Engineer: The starting design is a nanobody against the bacterial hydrogenase maturation peptidase HycI. How does it sit?

Target: MPNLKTELKKKLKDATRIAVLGVGSELRCDDVAGLLVAENLKKQLEKRKNPKAKIFIGYTAPENLSGEIIKYKPTHIIIIDSADAGKKAGSIMLINYEEIGGISFSTHKLPLKMMVDYLLQSLKTGIVMIGIQPKTLKFGECISKEVKKSIDQITKTILEII

Starting nanobody: QVQLVESGGGVVQAGGSLRLSCAASGSLFRFGVMAWYRQAPGNVRRLVAAITINGDDTNYEDSVRGRFTISRDNAENTVSLQMNSLKPEDTAIYYCNVRQYDPAKHEFVNSWGQGTQVTVSS

Predicted starting complex, target first:
């Protein structure tokens, strides 16, 4: 997505406290993408004083972190996950709330939409969902080159905004 | 790289049980997979079972599902494979593997154990 930075800046207008939530699993190749973005951001933010963002690593059950996210009182939440929407491998998607029900995410227990609904009921916050189209979810294979490139692009873009 | 030390291999009669253990030296990174692979004579090394480092997800090769159980002990930094209802076709060298994401290098790194022999009497 050549205009990711521009579109993300629009969605994060007026953001002062950002929760970044990484979702995924290490078992199935590209399904790890959201976790790696979150980890890379966490490492970079440790170098900053008074960062306006906090990183949450939710694995496949991000709803377990809902209480901690609510306690943080973010103005905006960025959720990053692998998202199978039938797009070209490595495609980066900004997913609207209305689209969540038609997309396969990496969550195992509670559908991602239900967690989003709970957060919206509990907080006055904006939610930004970033999906990365996987190439392969086959066990035992390495992350695809396409998804690895997208992980790096998303990480860089978020760091430039926050 | 972490060093991996396997134990628990040996000779057992068909229908018996063995428990393999693998201890990882040093600290593991946050993301990765600990796994057991096996290699029978004349065959390629194949996955048997895998578990995520944080313990939230597992996978098994079809031929061992229901008979083998992979588990982690976070306090001792170990992975174990409980092998029940063993068959002669389970005879192989079993290898411990850790594949983990190094966030400083932005890459996955692999570590392998030396292997432990499991022999199931026919």
């Amino acid at each position: 997505m050549p205009n990711l930075k521009t579109e993300l800046k629009k969605k994060l207008k007026d953001a002062t406290r950002i929760a970044v939530l990484g979702v995924g699993s290490e078992l199935r190749c590209d399904d790890v993408a959201g976790l790696l973005v979150a980890e890379n951001l966490k490492k970079q933010l440790e170098k900053r004083k008074n960062p306006k963002a906090k990183i949450f690593i939710g694995y496949t059950a991000p709803e377990n972190l809902s209480g901690e996210i609510i306690k943080y009182k973010p103005t905006h939440i960025i959720i990053i996950d692998s998202a199978d929407a039938g797009k070209k491998a490595g495609s980066i998607m900004l997913i609207n709330y209305e689209e969540i029900g038609g997309i396969s995410f990496s969550t195992h227990k509670l559908p991602l939409k239900m967690m989003v609904d709970y957060l919206l009921q509990s907080l006055k916050t904006g939610i930004v969902m970033i999906g990365i189209q996987p190439k392969t979810l086959k066990f035992g294979e390495c992350i695809s080159k396409e998804v690895k490139k997208s992980i790096d692009q998303i990480t860089k873009t978020i760091l430039e905004i926050i | 790289q972490v060093q991996l030390v396997e134990s628990g291999g040996g000779v057992v009669q068909a229908g018996g049980s063995l428990r393999l253990s693998c201890a990882a030296s040093g600290s593991l990174f946050r993301f990765g997979v600990m796994a057991w692979y096996r290699q029978a004579p004349g065959n390629v090394r194949r996955l048997v079972a895998a578990i995520t480092i944080n313990g939230d997800d597992t996978n098994y090769e079809d031929s061992v599902r229901g008979r083998f159980t992979i588990s982690r002990d976070n306090a001792e930094n170990t992975v174990s494979l409980q092998m029940n209802s063993l068959k002669p076709e389970d005879t192989a060298i079993y290898y411990c593997n850790v594949r983990q994401y190094d966030p400083a290098k932005h890459e996955f790194v692999n570590s392998w154990g030396q292997g432990t022999q499991v022999t199931v009497s026919s």

Analyst: Every structure and binding effect here is computed, not measured. Numbering runs sequentially along each chain. In CDR1, Phe31 lies across target Glu26, Leu35, Leu36, Glu39, Ile57 and Tyr59, while Arg30 pairs with Glu39. In CDR2, Thr52 rests against target Glu26 and Leu27, and Asp57 forms a salt bridge with Arg28. Binder Leu47, Ala50 and Asn59 gather around target Phe139, and CDR3 reaches Leu36 and Ile143.

Engineer: What does the swap T52W do?

Analyst: It ranks far lower than the start. Binder Thr52 fits against the target loop at Glu26 and Leu27, whereas tryptophan leaves the nanobody without a reliable placement. The large ring probably has no room there.

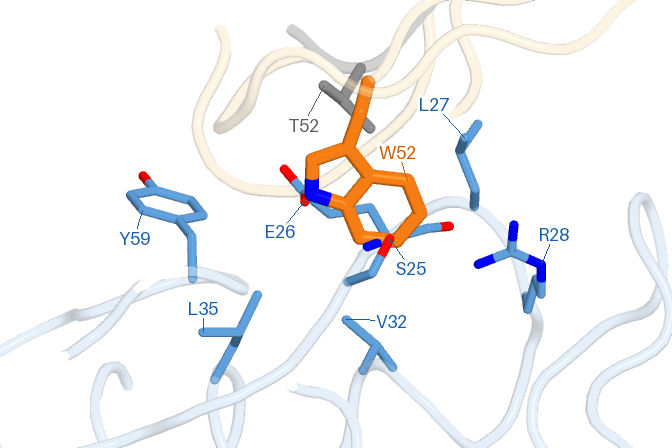
T52W laid onto the starting pose near target Glu26 and Leu27, with the old side chain gray, the new one orange and target residues blue. Only one of the repeated predictions is pictured each time, with dashes for its possible hydrogen bonds; only those that persist from model to model count as bonds in the text.

Engineer: And A50Y, T52N and N59W together?

Analyst: This candidate is predicted to bind much worse, and its pose is uncertain. Two small CDR2 residues beside target Phe139 become bulky aromatics, so crowding is plausible, though changing Thr52 could also matter.

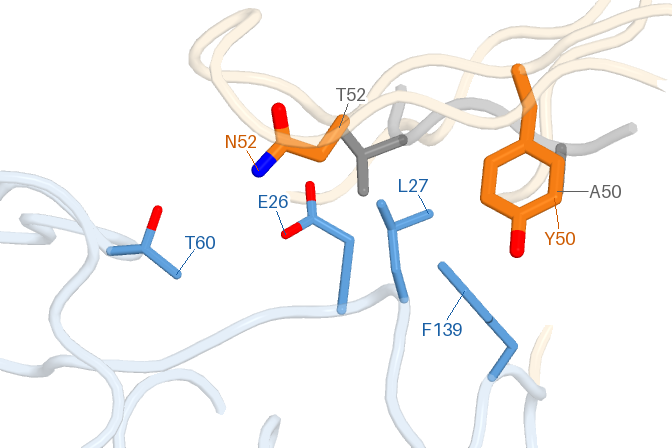
T52N and A50Y with target Glu26, Leu27, Thr60 and Phe139.

Engineer: How about F31L, N54R and P103Y?

Analyst: The trio ranks higher and becomes the parent sequence, the design to beat. In CDR1, Leu31 keeps only target Glu26 and Leu35 from phenylalanine's broad patch. In CDR2, Arg54 stays against target Tyr59 and adds a salt bridge to Glu26. In CDR3, proline only grazed target Glu39 and Lys43, whereas Tyr103 lies against both and hydrogen-bonds to Glu39. Binder Arg30 loses its salt bridge, while Arg99 gains a bond to the target's Glu141 backbone. No single swap can take the credit.

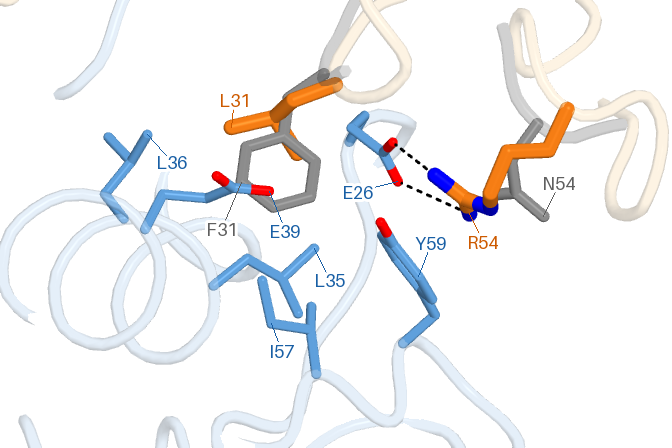
F31L and N54R among target Glu26, Leu35, Leu36, Glu39, Ile57 and Tyr59.

Engineer: What about R54N, D57L and Y101F?

Analyst: They are predicted to weaken binding sharply, leaving no dependable pose. The swaps remove the charges pairing with target Glu26 and Arg28, plus the hydroxyl of CDR3's Tyr101 beside target Leu36. Losing the salt bridges may be responsible, but the effects are entangled.

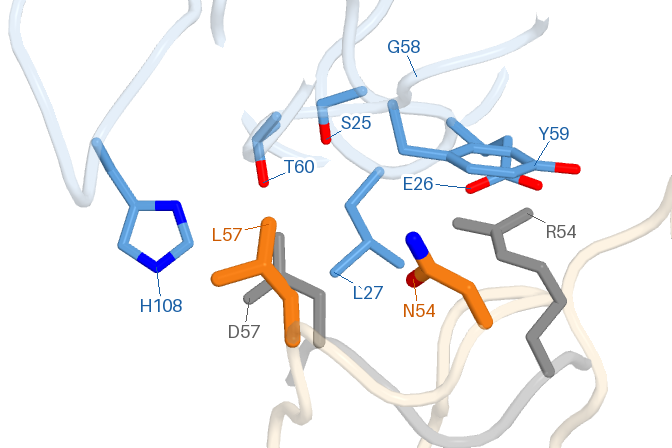
D57L and R54N near target Ser25, Glu26, Leu27, Tyr59 and Thr60.

Engineer: What happens with G32E?

Analyst: The ranking hardly moves, so the parent sequence stays. This CDR1 glycine only brushes target Glu26, and glutamate finds no lasting partner. Binder Arg30 regains its salt bridge to target Glu39 without evident benefit.

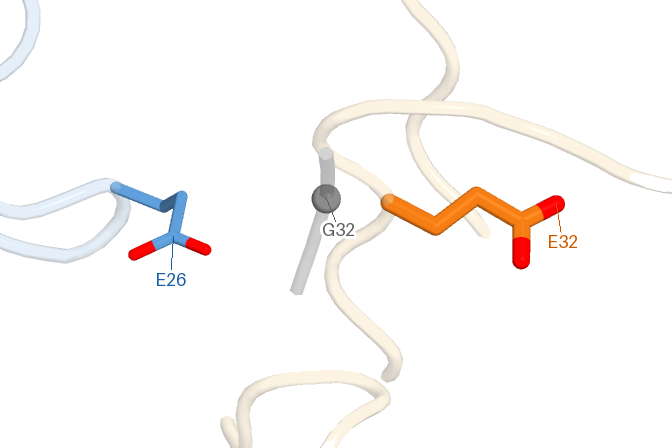
G32E beside target Glu26.

Engineer: And V33I with R99L?

Analyst: That pair ranks far lower, with no trustworthy placement. CDR1's Val33 nestles against target Glu26 and Leu27, where isoleucine may be too large. CDR3's Arg99 hydrogen-bonds to the backbone of target Gly140 and Glu141, which a leucine side chain cannot do. Either could explain it.

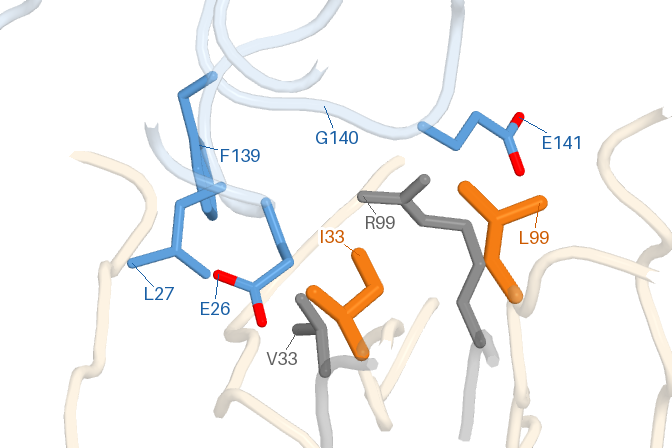
V33I and R99L with target Glu26, Leu27, Phe139, Gly140 and Glu141.

Engineer: How does R54S fare?

Analyst: Predicted binding is essentially unchanged, and the parent sequence keeps arginine. Serine still touches target Tyr59 but gives up the Glu26 salt bridge, while binder Arg30 pairs with target Glu39 again. The bridge from position 54 therefore looks dispensable.

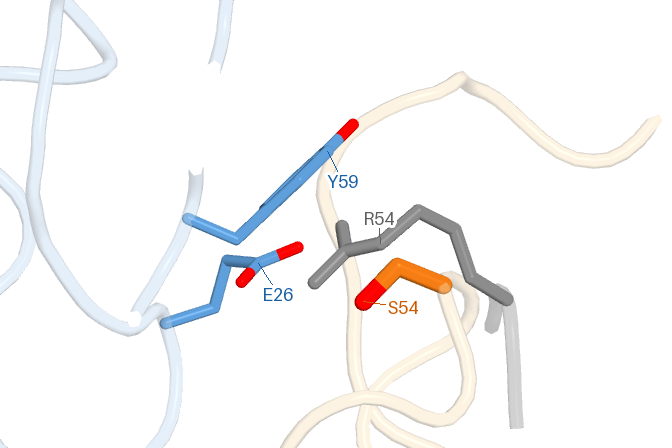
R54S with target Glu26 and Tyr59.

Engineer: And N59S?

Analyst: It ranks level with the parent sequence and is not kept. Binder Asn59 only skims target Leu27 and Phe139 here. Serine settles against Phe139, but exchanging these small, neutral side chains seems to matter little.

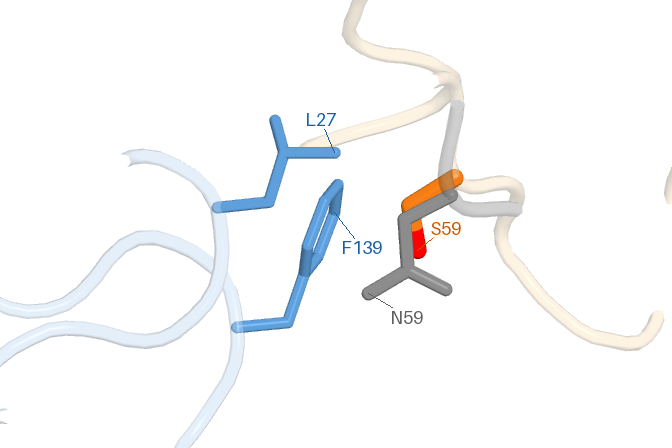
N59S near target Leu27 and Phe139.

Engineer: What does Y101I do?

Analyst: It is predicted to strengthen binding and joins the parent sequence. Both side chains contact target Leu36, and compact, greasy isoleucine may suit that helix surface better. Elsewhere, binder Arg30 recovers its bridge to target Glu39 and Leu31 reaches target Tyr59, while Arg54 loses its bridge and Arg99 its bond to target Glu141's backbone. The contacts alone don't settle the cause.

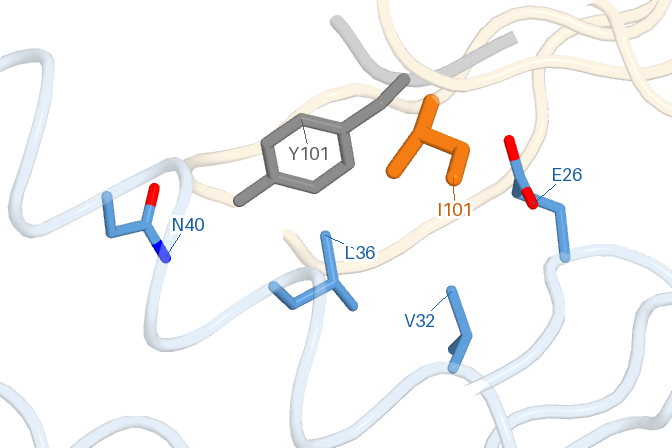
Y101I with target Glu26, Val32, Leu36 and Asn40.

Engineer: What about N59W with R99Q?

Analyst: This candidate ranks far lower. Tryptophan still meets target Phe139 and glutamine still meets Glu141, although binder Asn110 loses its hydrogen bond to Glu141. Extra bulk, or removing a positive charge beside that acid, could be costly, but the contacts explain little of so large a drop.

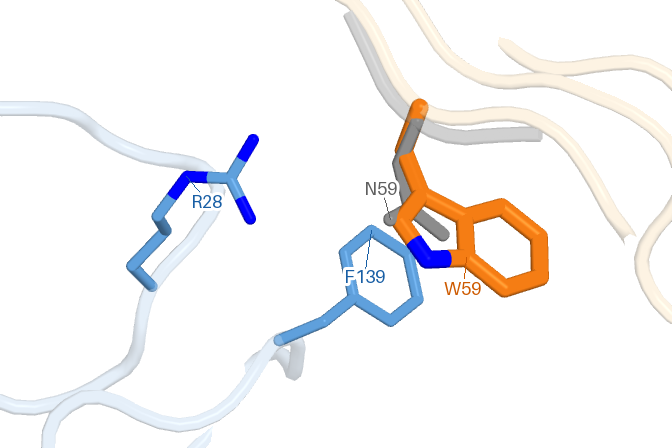
N59W near target Arg28 and Phe139.

Engineer: And T52K, T58Y and Y103K?

Analyst: Predicted binding is much worse, and the pose becomes unclear. Long lysine replaces Thr52 against target Glu26 and Leu27. CDR2's Thr58, which has a backbone hydrogen bond with target Arg28, grows bulky. Binder position 103 loses the ring lying on target Leu36 and Glu39. Crowding at 52 would echo T52W, but that swap isn't isolated.

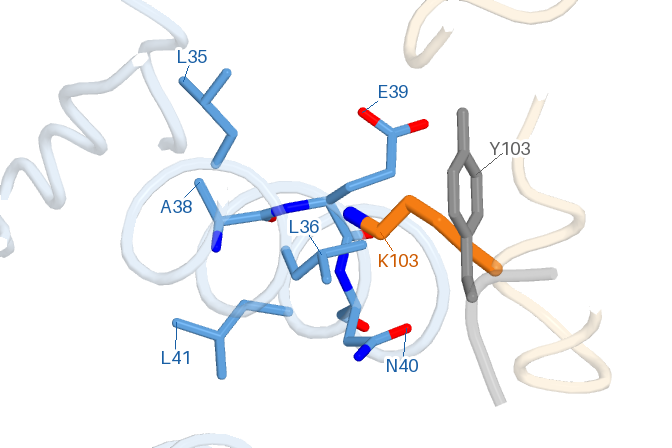
Y103K laid onto the parent's pose near target Leu36, Glu39 and Asn40.

Engineer: How do D57L, R99L and H106K fare?

Analyst: They rank far lower, with no convincing pose. The leucines remove Asp57's bonds to target Ser25 and Arg28, and Arg99's charge beside target Glu141. CDR3's His106 sits among target Leu36, Lys148 and Ile151 and hydrogen-bonds to Asp152, so lysine there might be repelled by Lys148. Any of these could contribute.

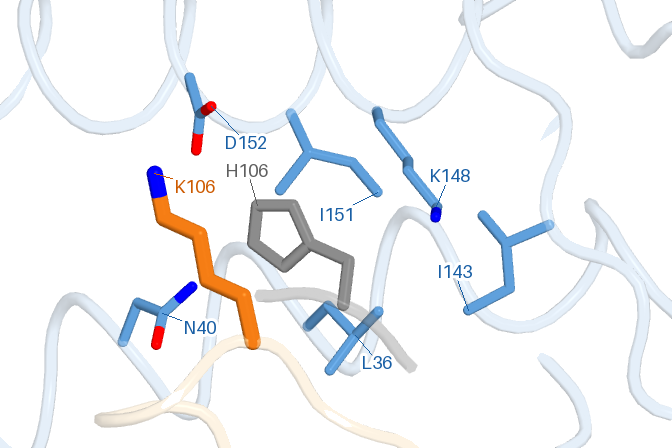
H106K laid onto the parent's pose among target Leu36, Lys148, Ile151 and Asp152.

Engineer: What about N59D with Q100V?

Analyst: The pair is predicted to bind better and is carried forward. Binder Asp59 keeps asparagine's contact with target Phe139 and adds a salt bridge to Arg28, while Arg54 pairs with target Glu26 again. CDR3 position 100 has no stable target contact before or after. The new acid is the likelier cause, though valine could help shape the loop.

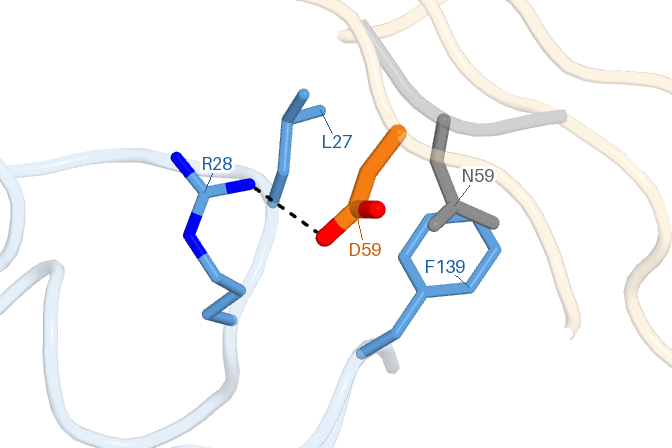
N59D with target Leu27, Arg28 and Phe139.

Engineer: And D57Q with D59Q?

Analyst: Together they are predicted to weaken binding greatly. Binder Gln57 leaves target Ser25, Leu27 and Arg28 for Thr60, and Gln59 retains only Phe139. Both salt bridges to Arg28 vanish, and a new one from binder Glu107 to target Lys148 doesn't compensate. This suggests Arg28 needs an acidic partner.

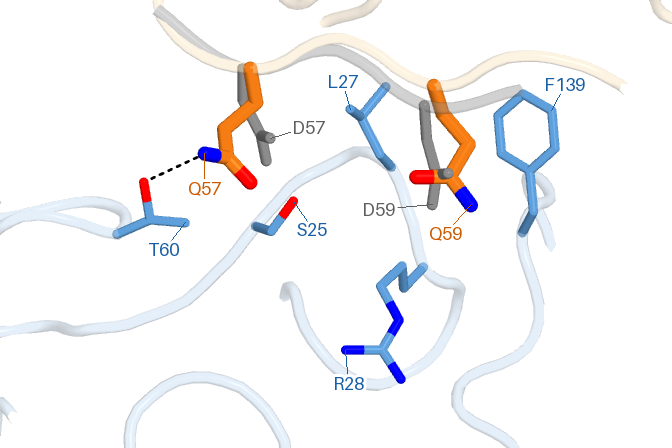
D57Q and D59Q with target Ser25, Leu27, Arg28, Thr60 and Phe139.

Engineer: What does I51Y do?

Analyst: It ranks about the same and is not adopted. CDR2's Ile51 has only a glancing contact with target Leu27, and tyrosine has no consistent one, so this side chain probably contributes little to the interface.

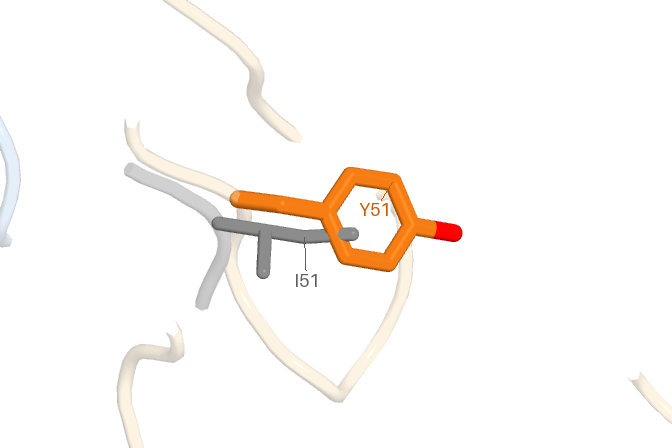
I51Y, with no target residue close enough to be drawn.

Engineer: And V33S, T52V and D59Y?

Analyst: This candidate ranks lower, so the parent sequence stands. Binder Ser33 loses most of valine's contact with target Glu26 and Leu27, while Val52, close to threonine in size, touches both. The new tyrosine keeps target Phe139 but forfeits the Arg28 salt bridge, and binder Arg54's bridge goes too. Lost packing and charge pairing may both count.

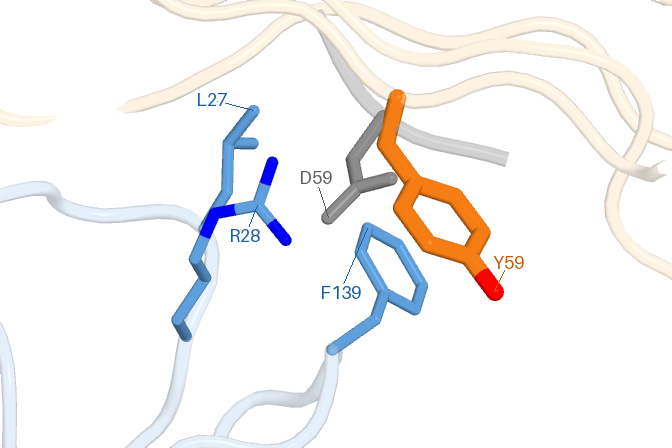
D59Y near target Leu27, Arg28 and Phe139.

Engineer: Which design comes out best?

Analyst: The one carrying F31L, N54R, N59D, Q100V, Y101I and P103Y. It ranks far higher than the start, and its interface is predicted with confidence.

Final nanobody: QVQLVESGGGVVQAGGSLRLSCAASGSLFRLGVMAWYRQAPGNVRRLVAAITIRGDDTDYEDSVRGRFTISRDNAENTVSLQMNSLKPEDTAIYYCNVRVIDYAKHEFVNSWGQGTQVTVSS

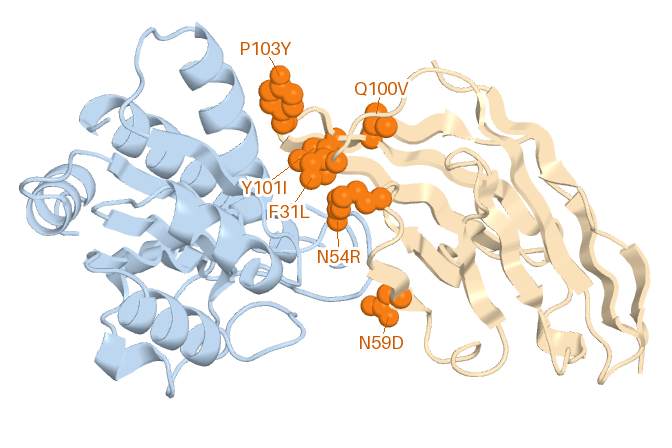
The final complex, with the target pale blue, the binder pale orange and the side chains that differ from the start as orange spheres.

Engineer: So what does this target want from a binder?

Analyst: The predictions favor aspartates at binder positions 57 and 59 facing target Arg28, and compact residues, Val33 and Thr52, against the Glu26–Leu27 loop. Along the target's helices they favor Ile101 on Leu36, and the best design also places Leu31 on Leu35, Tyr103 and Arg30 at Glu39, and His106 by Asp152. Binder Leu47 and Ala50 cover target Phe139, while Arg99 pairs with Glu141 and Phe108 meets Ile143.

Binder positions 32, 51 and 54 tolerate the single swaps tried there. Avoid bulk at 52 and, more tentatively, large aromatics at 50 or 59. Every candidate replacing Asp57 or Arg99 ranks far lower, so the predictions favor keeping both, although neither is ever swapped alone.